# Interface changes in an antibody Fv against a DUF721 protein

Target, a DUF721 domain-containing protein from Candidatus Magasanikbacteria: MNSMLDILNSRQNQSALVRGVTAAMIVTAANEILLKRFGKEILEHASAAYVRNETLCIACLSSIAAQEIKLIEQNFLDELNREIPRANLKKIRYLS

Starting Fv: VH: EVQLQQSGAELARPGASVKLSCKASGYTFTSYYMQWVKQRPGQGLEWIGAIYPGNGDTRYIQNFKGKATLTADKSSSTAYMQLSSLASEDSAVYYCARALSRFSPQAMDYWGQGTSVTVSS VL: DIVMTQSPASLSMAIGEKVTIRCITSTDIYNYINWYQQKPGEPPKLLISEMIGRYPGVPSRFSSSGYGTDFVFTIENMLSEDVADYYCLQGSENSLTFGGGTKLEIK

Computed backbone of the complex, before any changes:
Amino acid sequence: MNSMLDILNSRQNQSALVRGVTAAMIVTAANEILLKRFGKEILEHASAAYVRNETLCIACLSSIAAQEIKLIEQNFLDELNREIPRANLKKIRYLS
Amino acid sequence: EVQLQQSGAELARPGASVKLSCKASGYTFTSYYMQWVKQRPGQGLEWIGAIYPGNGDTRYIQNFKGKATLTADKSSSTAYMQLSSLASEDSAVYYCARALSRFSPQAMDYWGQGTSVTVSS
Amino acid sequence: DIVMTQSPASLSMAIGEKVTIRCITSTDIYNYINWYQQKPGEPPKLLISEMIGRYPGVPSRFSSSGYGTDFVFTIENMLSEDVADYYCLQGSENSLTFGGGTKLEIK
């Protein structure tokens, strides 16, 4: 984990810049969770792309990858929200 | 029908190496992790590691790094585990098992029948 | 590596009784827990996976509960065919870890 990103996350400040970096941290953490739960092959088929309206958007190149991520969707969200509490993500949208 | 057919029993001397095989059929070999588990007589299960045959990616638990080497041959749909520098504690039954899902080694649903390895002086 | 502490190591139960087996993890694994049954001379069988729940063909008397670090496996109404060794397995990280096992016997 990057020490600069850790500092920004721990402060939880509300500036527009901090919110932008927080979104980037969420996407990075989501891709790290994908790698942790599925191994590196998953990243050939899916990647977290952006966050919008408390929704994590994951770009999927195959429907099988989307289906497997859906099987653990709530655990994925729970893990991500615990790592980055300000994320407060409610759902995942799978983009084709 | 998913089947994992493991090689026959091995008898080896201390310090030697053995190579165990696990031939898969009934599914797309390259799209699921193949995992390996050790069980000494009267003992519990120990996860050794996994290989993703599609890209050769491997994972090992700490205690088996340097002891076990996982490989796969896509053309024969066969996974291999080589055990090196054999010692008496390596005497066990070794199982191969397929991952439950296509992208994750999180669980195992189909198992081979096991291969007995006996290390004796 | 995540340490799985499974208890009890052995258990003797009468037919019809409720079996309870516990696994405690060294770190939070959310609910990435799996349960296996192994009968003598056989490879292990998957009973319950977090990903799919009870594996196809597994009777409903088998269940799992828990979240975080404390997990319980239950057999409601023990039957003679349930005599086996039982293992928990965590699948939350890049390496998997079994619990130490529980030997279940008929009283």
């Amino acid at each position: 984990m990057n020490s600069m990103l850790d500092i920004l996350n721990s402060r939880q400040n509300q500036s527009a810049l901090v919110r932008g970096v927080t979104a980037a941290m969420i996407v990075t953490a989501a891709n790290e969770i994908l790698l942790k739960r599925f191994g590196k092959e998953i990243l050939e088929h899916a990647s977290a792309a952006y966050v919008r309206n408390e929704t994590l958007c994951i770009a999927c190149l195959s429907s099988i990858a989307a289906q497997e991520i859906k099987l653990i969707e709530q655990n994925f969200l729970d893990e991500l929200n615990r790592e980055i509490p300000r994320a407060n993500l409610k759902k995942i949208r799978y983009l084709s | 029908e998913v089947q994992l057919q493991q090689s026959g029993a091995e008898l080896a001397r201390p310090g030697a190496s053995v190579k165990l095989s696990c031939k898969a059929s009934g599914y797309t070999f390259t799209s699921y992790y193949m995992q390996w588990v050790k069980q000494r007589p009267g003992q519990g299960l120990e996860w050794i590691g996994a290989i993703y045959p599609g890209n050769g990616d491997t994972r090992y638990i700490q205690n088996f790094k340097g002891k076990a080497t996982l490989t796969a041959d896509k053309s024969s749909s066969t996974a291999y585990m080589q055990l090196s520098s054999l010692a008496s504690e390596d005497s066990a039954v070794y199982y191969c098992a397929r991952a439950l899902s296509r992208f994750s080694p999180q669980a195992m649903d189909y198992w081979g029948q096991g291969t007995s390895v006996t290390v004796s002086s | 590596d995540i340490v799985m502490t499974q208890s009890p190591a052995s258990l003797s139960m009468a037919i019809g009784e409720k079996v309870t087996i516990r696994c405690i993890t060294s770190t939070d694994i959310y609910n990435y827990i799996n349960w296996y049954q192994q009968k003598p001379g056989e490879p292990p069988k998957l009973l319950i996976s977090e990903m799919i729940g009870r594996y196809p063909g597994v009777p409903s008397r088998f269940s799992s509960s828990g979240y975080g670090t404390d997990f319980v496996f239950t057999i409601e109404n023990m039957l003679s065919e349930d005599v086996a060794d039982y293992y928990c397995l965590q699948g939350s990280e890049n390496s998997l870890t079994f619990g130490g096992g529980t030997k279940l016997e008929i009283k």

The prefixes H: and L: mark the binder's heavy and light chains, and unprefixed residues belong to the target. Numbering is sequential along each chain. All structures and outcomes here are computed predictions, not laboratory measurements.

The site is mostly helical. CDR-H3 meets a hydrophobic patch of Phe38, Ile42, Ile64 and Ala65, bordered by Glu68, while CDR-H2 lies beside Lys40 and Glu41. The light chain covers Arg37 and the stretch from Leu71 to Arg82.

## Variant 1

The variant with H:D57A, H:F103Y, L:Y32K and L:N94D looks, in prediction, like a far worse binder than the starting design.

Originally, H:Phe103 sits in the hydrophobic patch, H:Asp57 rests against Lys40, L:Tyr32 hydrogen-bonds to Arg37 and L:Asn94 grazes Lys36. The variant cannot be placed reliably on the target. A hydroxyl in the patch or a lysine beside Arg37 could be costly, but neither is tested alone.

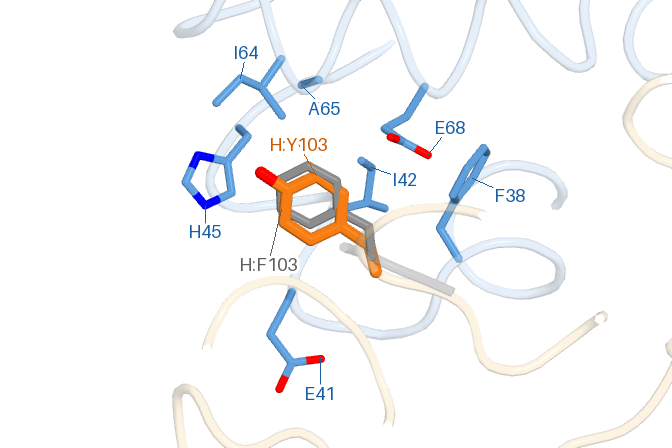
H:F103Y near Phe38, Ile42 and Ile64, with the old side chain gray, the new one orange and target residues blue. In every panel, a dashed line is a polar contact in that particular model; the text counts only contacts that most of the models share.

## Variant 2

Combining H:D57N, H:R102E, H:Q106G and L:Y30F gives a large predicted affinity loss against the starting design.

Beforehand, H:Arg102 touches Ile64 and bonds through its backbone to Glu68, while H:Gln106 bonds to the Arg37 backbone. No dependable binding arrangement emerges afterwards. Glutamate may repel Glu68, and glycine has no side chain to bond with, but these effects cannot be separated from the other changes.

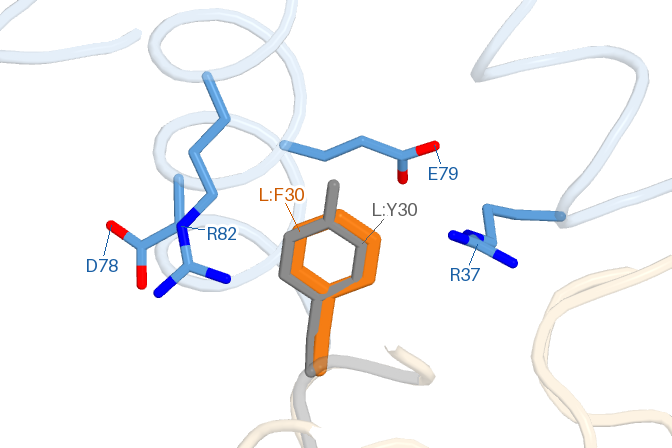
L:Y30F with Arg37, Asp78, Glu79 and Arg82, the variant overlaid on the earlier pose.

## Variant 3

The H:S104K variant's affinity is estimated to be lower than that of the starting design.

In CDR-H3, H:Ser104 lies against Phe38 and hydrogen-bonds to the Arg37 backbone. Lysine's contacts are uncertain, but its positive charge may be unwelcome near Arg37.

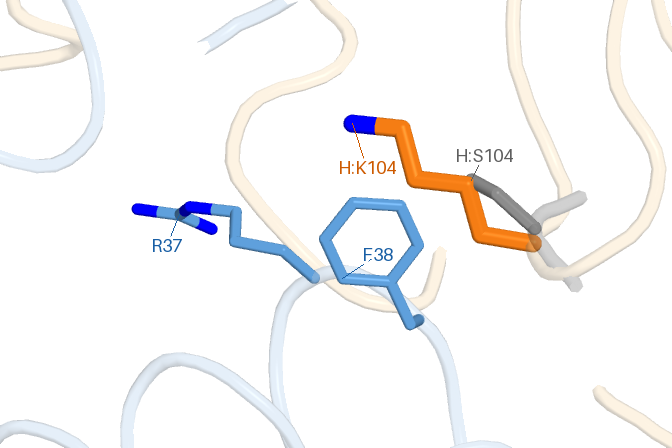
H:S104K beside Arg37 and Phe38.

## Variant 4

As modelled, the H:F103W variant looks like a worse binder than the starting design.

H:Phe103 nestles among Phe38, Glu41, Ile42, His45, Ile64, Ala65 and Glu68. With tryptophan, the complex is poorly defined. The larger ring system may not fit this enclosed space, despite being aromatic.

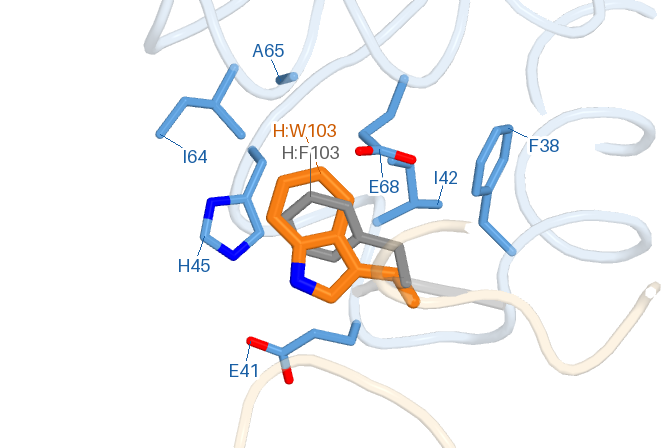
H:F103W among Phe38, Ile42, His45 and Ile64.

## Variant 5

Together, H:S104E, L:Y30Q, L:Y32L and L:S92E bring a steep predicted drop in affinity from the starting design.

In CDR-L1, L:Tyr30 lies along Asp78, Glu79 and Arg82, and L:Tyr32 covers Arg37, Ile72 and Asn75. The variant has no trustworthy placement. Losing both rings plausibly removes broad contact with the helical surface, though the added glutamates may also contribute.

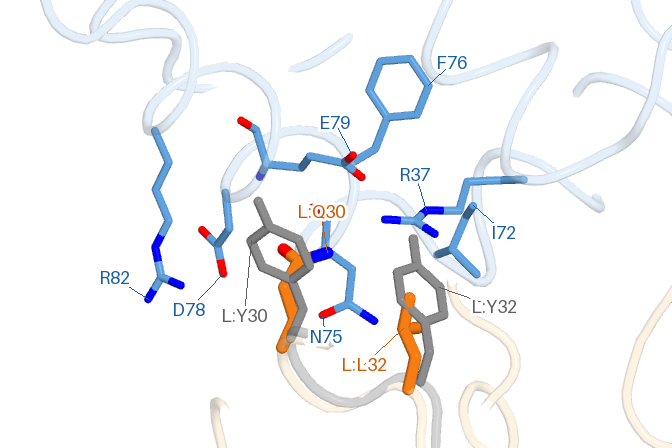
L:Y30Q and L:Y32L near Arg37, Ile72, Asn75 and Asp78, overlaid on the earlier pose.

## Variant 6

Affinity with L:Y30N is estimated to be far below that of the starting design.

This isolates the tyrosine lying along Asp78, Glu79 and Arg82. The new contacts are unresolved, but a short amide probably cannot replace the ring's flat surface.

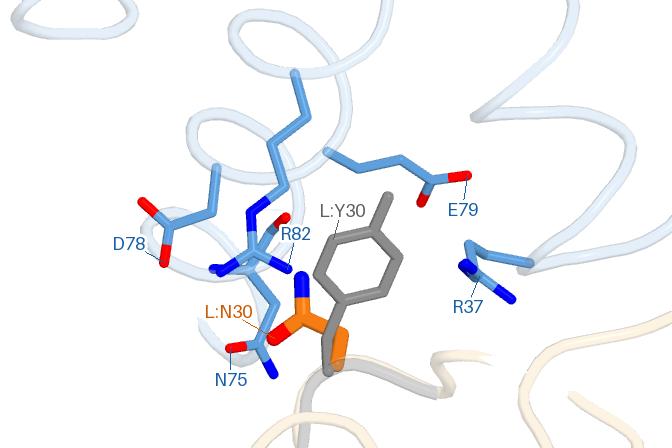
L:Y30N with Asn75, Asp78, Glu79 and Arg82, overlaid on the earlier pose.

## Variant 7

The H:S101L variant is predicted to be a far better binder than the starting design. It is carried forward as the best design so far.

In CDR-H3, serine's hydrogen bond to Glu68 gives way to leucine contacts with Glu68 and Leu71. Covering nonpolar Leu71 is plausibly worth more than a polar bond that competes with water. Elsewhere, H:Arg59 gains a bond to the Phe38 backbone, and H:Phe103 forms a backbone-to-backbone bond with Gly39 while losing its packing against Glu68.

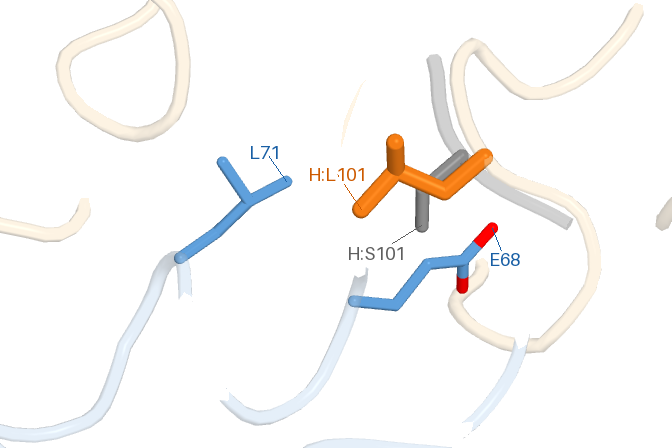
H:S101L beside Glu68 and Leu71.

## Variant 8

Adding H:N55D, H:L101Y, H:R102Y and L:D28R leads to a large predicted affinity loss against the best design so far.

The changes replace the leucine on Leu71, the arginine on Ile64 and the aspartate salt-bridged to Arg82. H:Asn55 only brushes Lys40 and Glu41. With no reliable new structure, crowding in CDR-H3 and repulsion between L:Arg28 and Arg82 remain possible explanations.

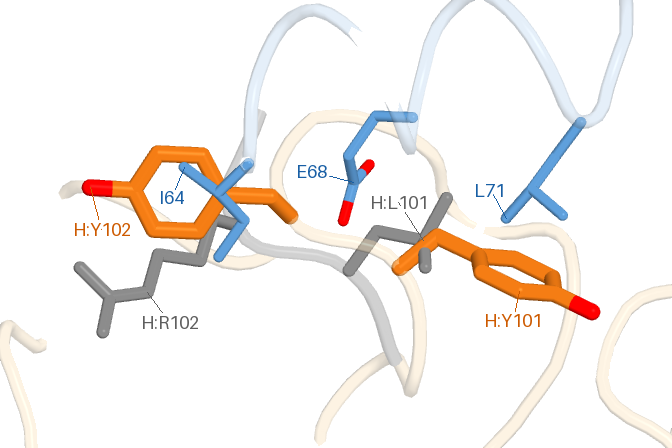
H:R102Y and H:L101Y with Ile64, Glu68 and Leu71.

## Variant 9

The L:Y30S variant's estimated affinity is far lower than that of the best design so far.

Tyrosine spans Asn75, Asp78, Glu79 and Arg82, whereas serine just reaches Glu79. The binder shifts: H:Leu101 leaves Leu71, H:Arg59 loses its Phe38 bond, and H:Asp57 approaches the like-charged Glu41. The ring appears to help orient the whole Fv.

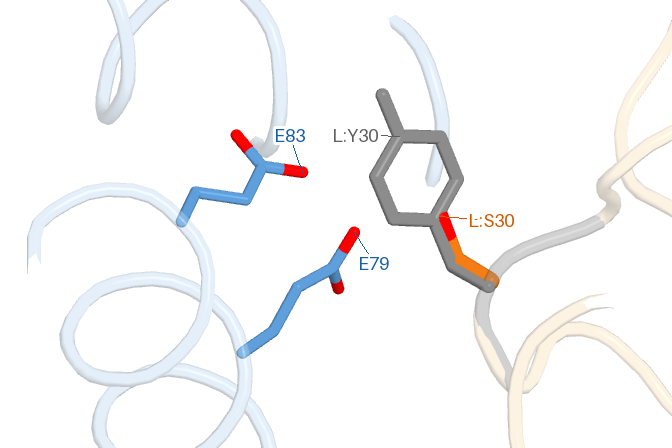
L:Y30S near Glu79 and Glu83, the old binder overlaid on the new pose.

## Variant 10

The variant with H:Y33S, H:D57Q, H:L101R and H:F103Q looks, as computed, like a much worse binder than the best design so far.

Previously, H:Tyr33 meets Gly39, H:Asp57 meets Lys40, and H:Leu101 and H:Phe103 cover largely nonpolar surface. The variant finds no convincing placement. Polar replacements probably suit that surface poorly, although no single change can be blamed.

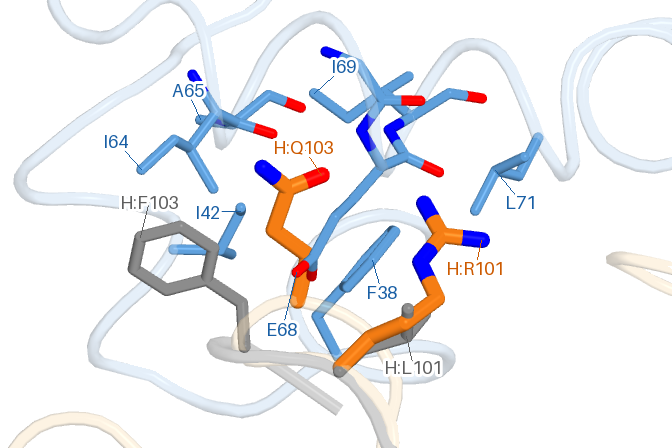
H:F103Q and H:L101R near Phe38, Ile64, Glu68 and Leu71, overlaid on the earlier pose.

## Variant 11

L:Y30V yields a large predicted loss of affinity relative to the best design so far.

Valine keeps only tyrosine's contact with Glu79, and framework L:Tyr67 loses its hydrogen bond to Asp78. New CDR-H3 contacts with Phe38 and Lys36 do not compensate. Hydrophobicity without reach seems insufficient here.

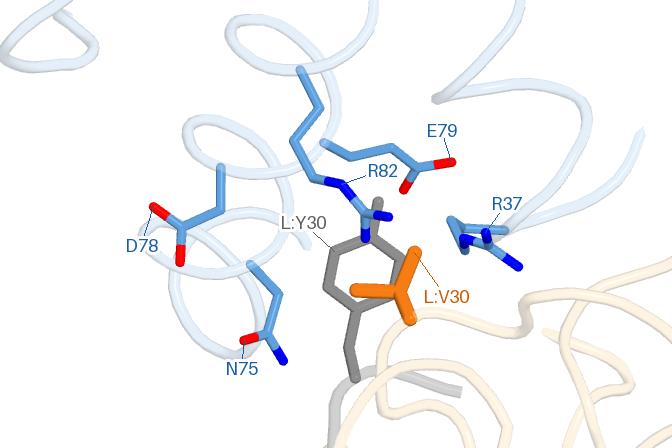
L:Y30V with Asn75, Asp78, Glu79 and Arg82.

## Variant 12

The H:F103N variant's affinity is estimated to be much lower than that of the best design so far.

Phenylalanine fills the hollow between Phe38, Ile42, Ile64 and Ala65. Asparagine's position cannot be established, but a small polar group would likely leave that hollow underfilled.

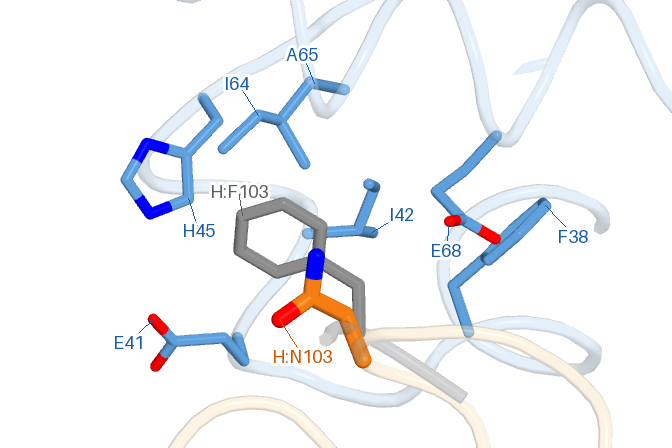
H:F103N among Phe38, Ile42, Ile64 and Ala65.

## Variant 13

The variant with H:S104L, L:Y32F, L:I52L and L:S92I looks, in prediction, like a better binder than the best design so far. All four changes are carried forward.

H:Leu104 stays against Phe38, gives up serine's bond to the Arg37 backbone, and bonds through its own backbone to Glu68. L:Phe32 keeps Ile72 and Asn75 but leaves Arg37. L:Leu52 remains on Leu71, while L:Ile92 loses a backbone bond to Arg37 and only skims the target.

Elsewhere, H:Tyr33 bonds to the Phe38 backbone, and H:Asp57 gains a salt bridge with Lys40 and a bond to its backbone. The H:Phe103–Gly39, H:Gln106–Arg37 and L:Asp28–Arg82 links disappear. More nonpolar contact and closer engagement of Lys40 may explain the gain, but the credit belongs to the set.

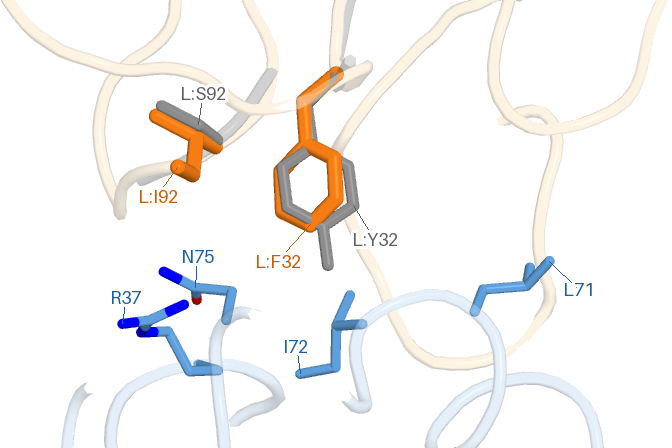
L:Y32F and L:S92I with Arg37, Leu71, Ile72 and Asn75, the old binder overlaid on the new pose.

## Variant 14

H:R59L produces a sharp predicted affinity loss against the best design so far.

From CDR-H2, H:Arg59 hydrogen-bonds to the backbone of Lys36, Arg37 and Phe38, where a helix ends. Exposed carbonyls at such an end generally suit arginine's positive, hydrogen-donating tip. Leucine makes no lasting contact. L:Tyr30 also trades its Asp78 bond for one to Arg82, and the returning L:Asp28 salt bridge does not offset the loss.

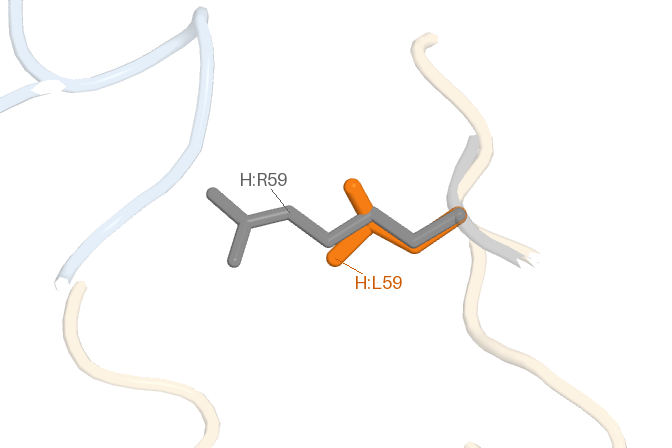
H:R59L, the old binder overlaid on the new pose, with no target residue near enough to draw.

## Variant 15

With H:Y33P, H:R59K, H:L104A and L:Y30Q, estimated affinity is far lower than that of the best design so far.

H:Pro33 and H:Lys59 lose their predecessors' hold on the backbone around Phe38. H:Ala104 still touches Phe38 but lacks the Glu68 bond, and L:Gln30 bonds to the Asn75 backbone while giving up Gln74 and Asp78. Positive charge alone seems not to reproduce arginine's contacts, though each change's share of the loss is unknown.

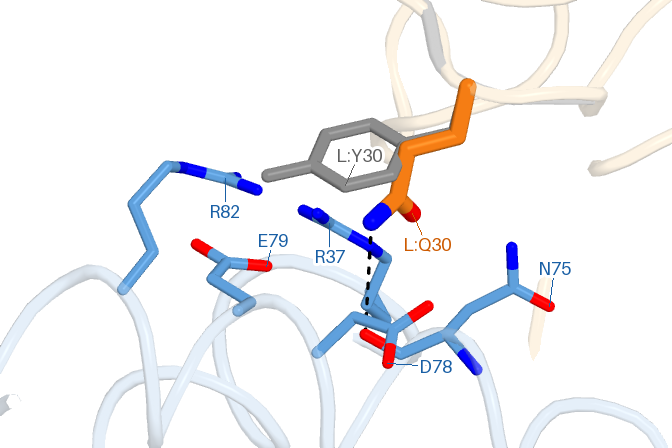
L:Y30Q near Asn75, Asp78, Glu79 and Arg82, the old binder overlaid on the new pose.

## The final design and what the target favors

The best design overall: VH: EVQLQQSGAELARPGASVKLSCKASGYTFTSYYMQWVKQRPGQGLEWIGAIYPGNGDTRYIQNFKGKATLTADKSSSTAYMQLSSLASEDSAVYYCARALLRFLPQAMDYWGQGTSVTVSS VL: DIVMTQSPASLSMAIGEKVTIRCITSTDIYNFINWYQQKPGEPPKLLISEMLGRYPGVPSRFSSSGYGTDFVFTIENMLSEDVADYYCLQGIENSLTFGGGTKLEIK

It carries H:S101L, H:S104L, L:Y32F, L:I52L and L:S92I. Its interface is confidently modelled, and it is predicted to bind far better than the starting design.

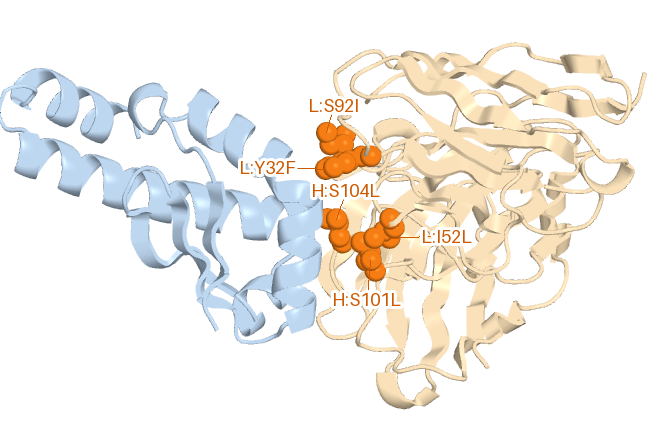
The final complex, target pale blue and binder pale orange, with side chains that differ from the start as orange spheres.

The predictions favor phenylalanine at H:103 in the hydrophobic hollow, leucine at H:101 against Leu71, arginine at H:59 bonding to the backbone from Lys36 to Phe38, and tyrosine at L:30 along Asn75 and Asp78. Single changes support each of these. H:Leu104, L:Phe32, L:Leu52 and L:Ile92 are favored as a nonpolar group, with H:Tyr33 and H:Asp57 supplying polar contacts around Phe38 and Lys40.

They disfavor a bulkier ring or small amide at H:103, short side chains at L:30, lysine at H:104 and loss of the hydrogen-bonding tip at H:59. Overall, they point to closely fitted nonpolar side chains in CDR-H3, flanked by arginine on one side and tyrosine on the other.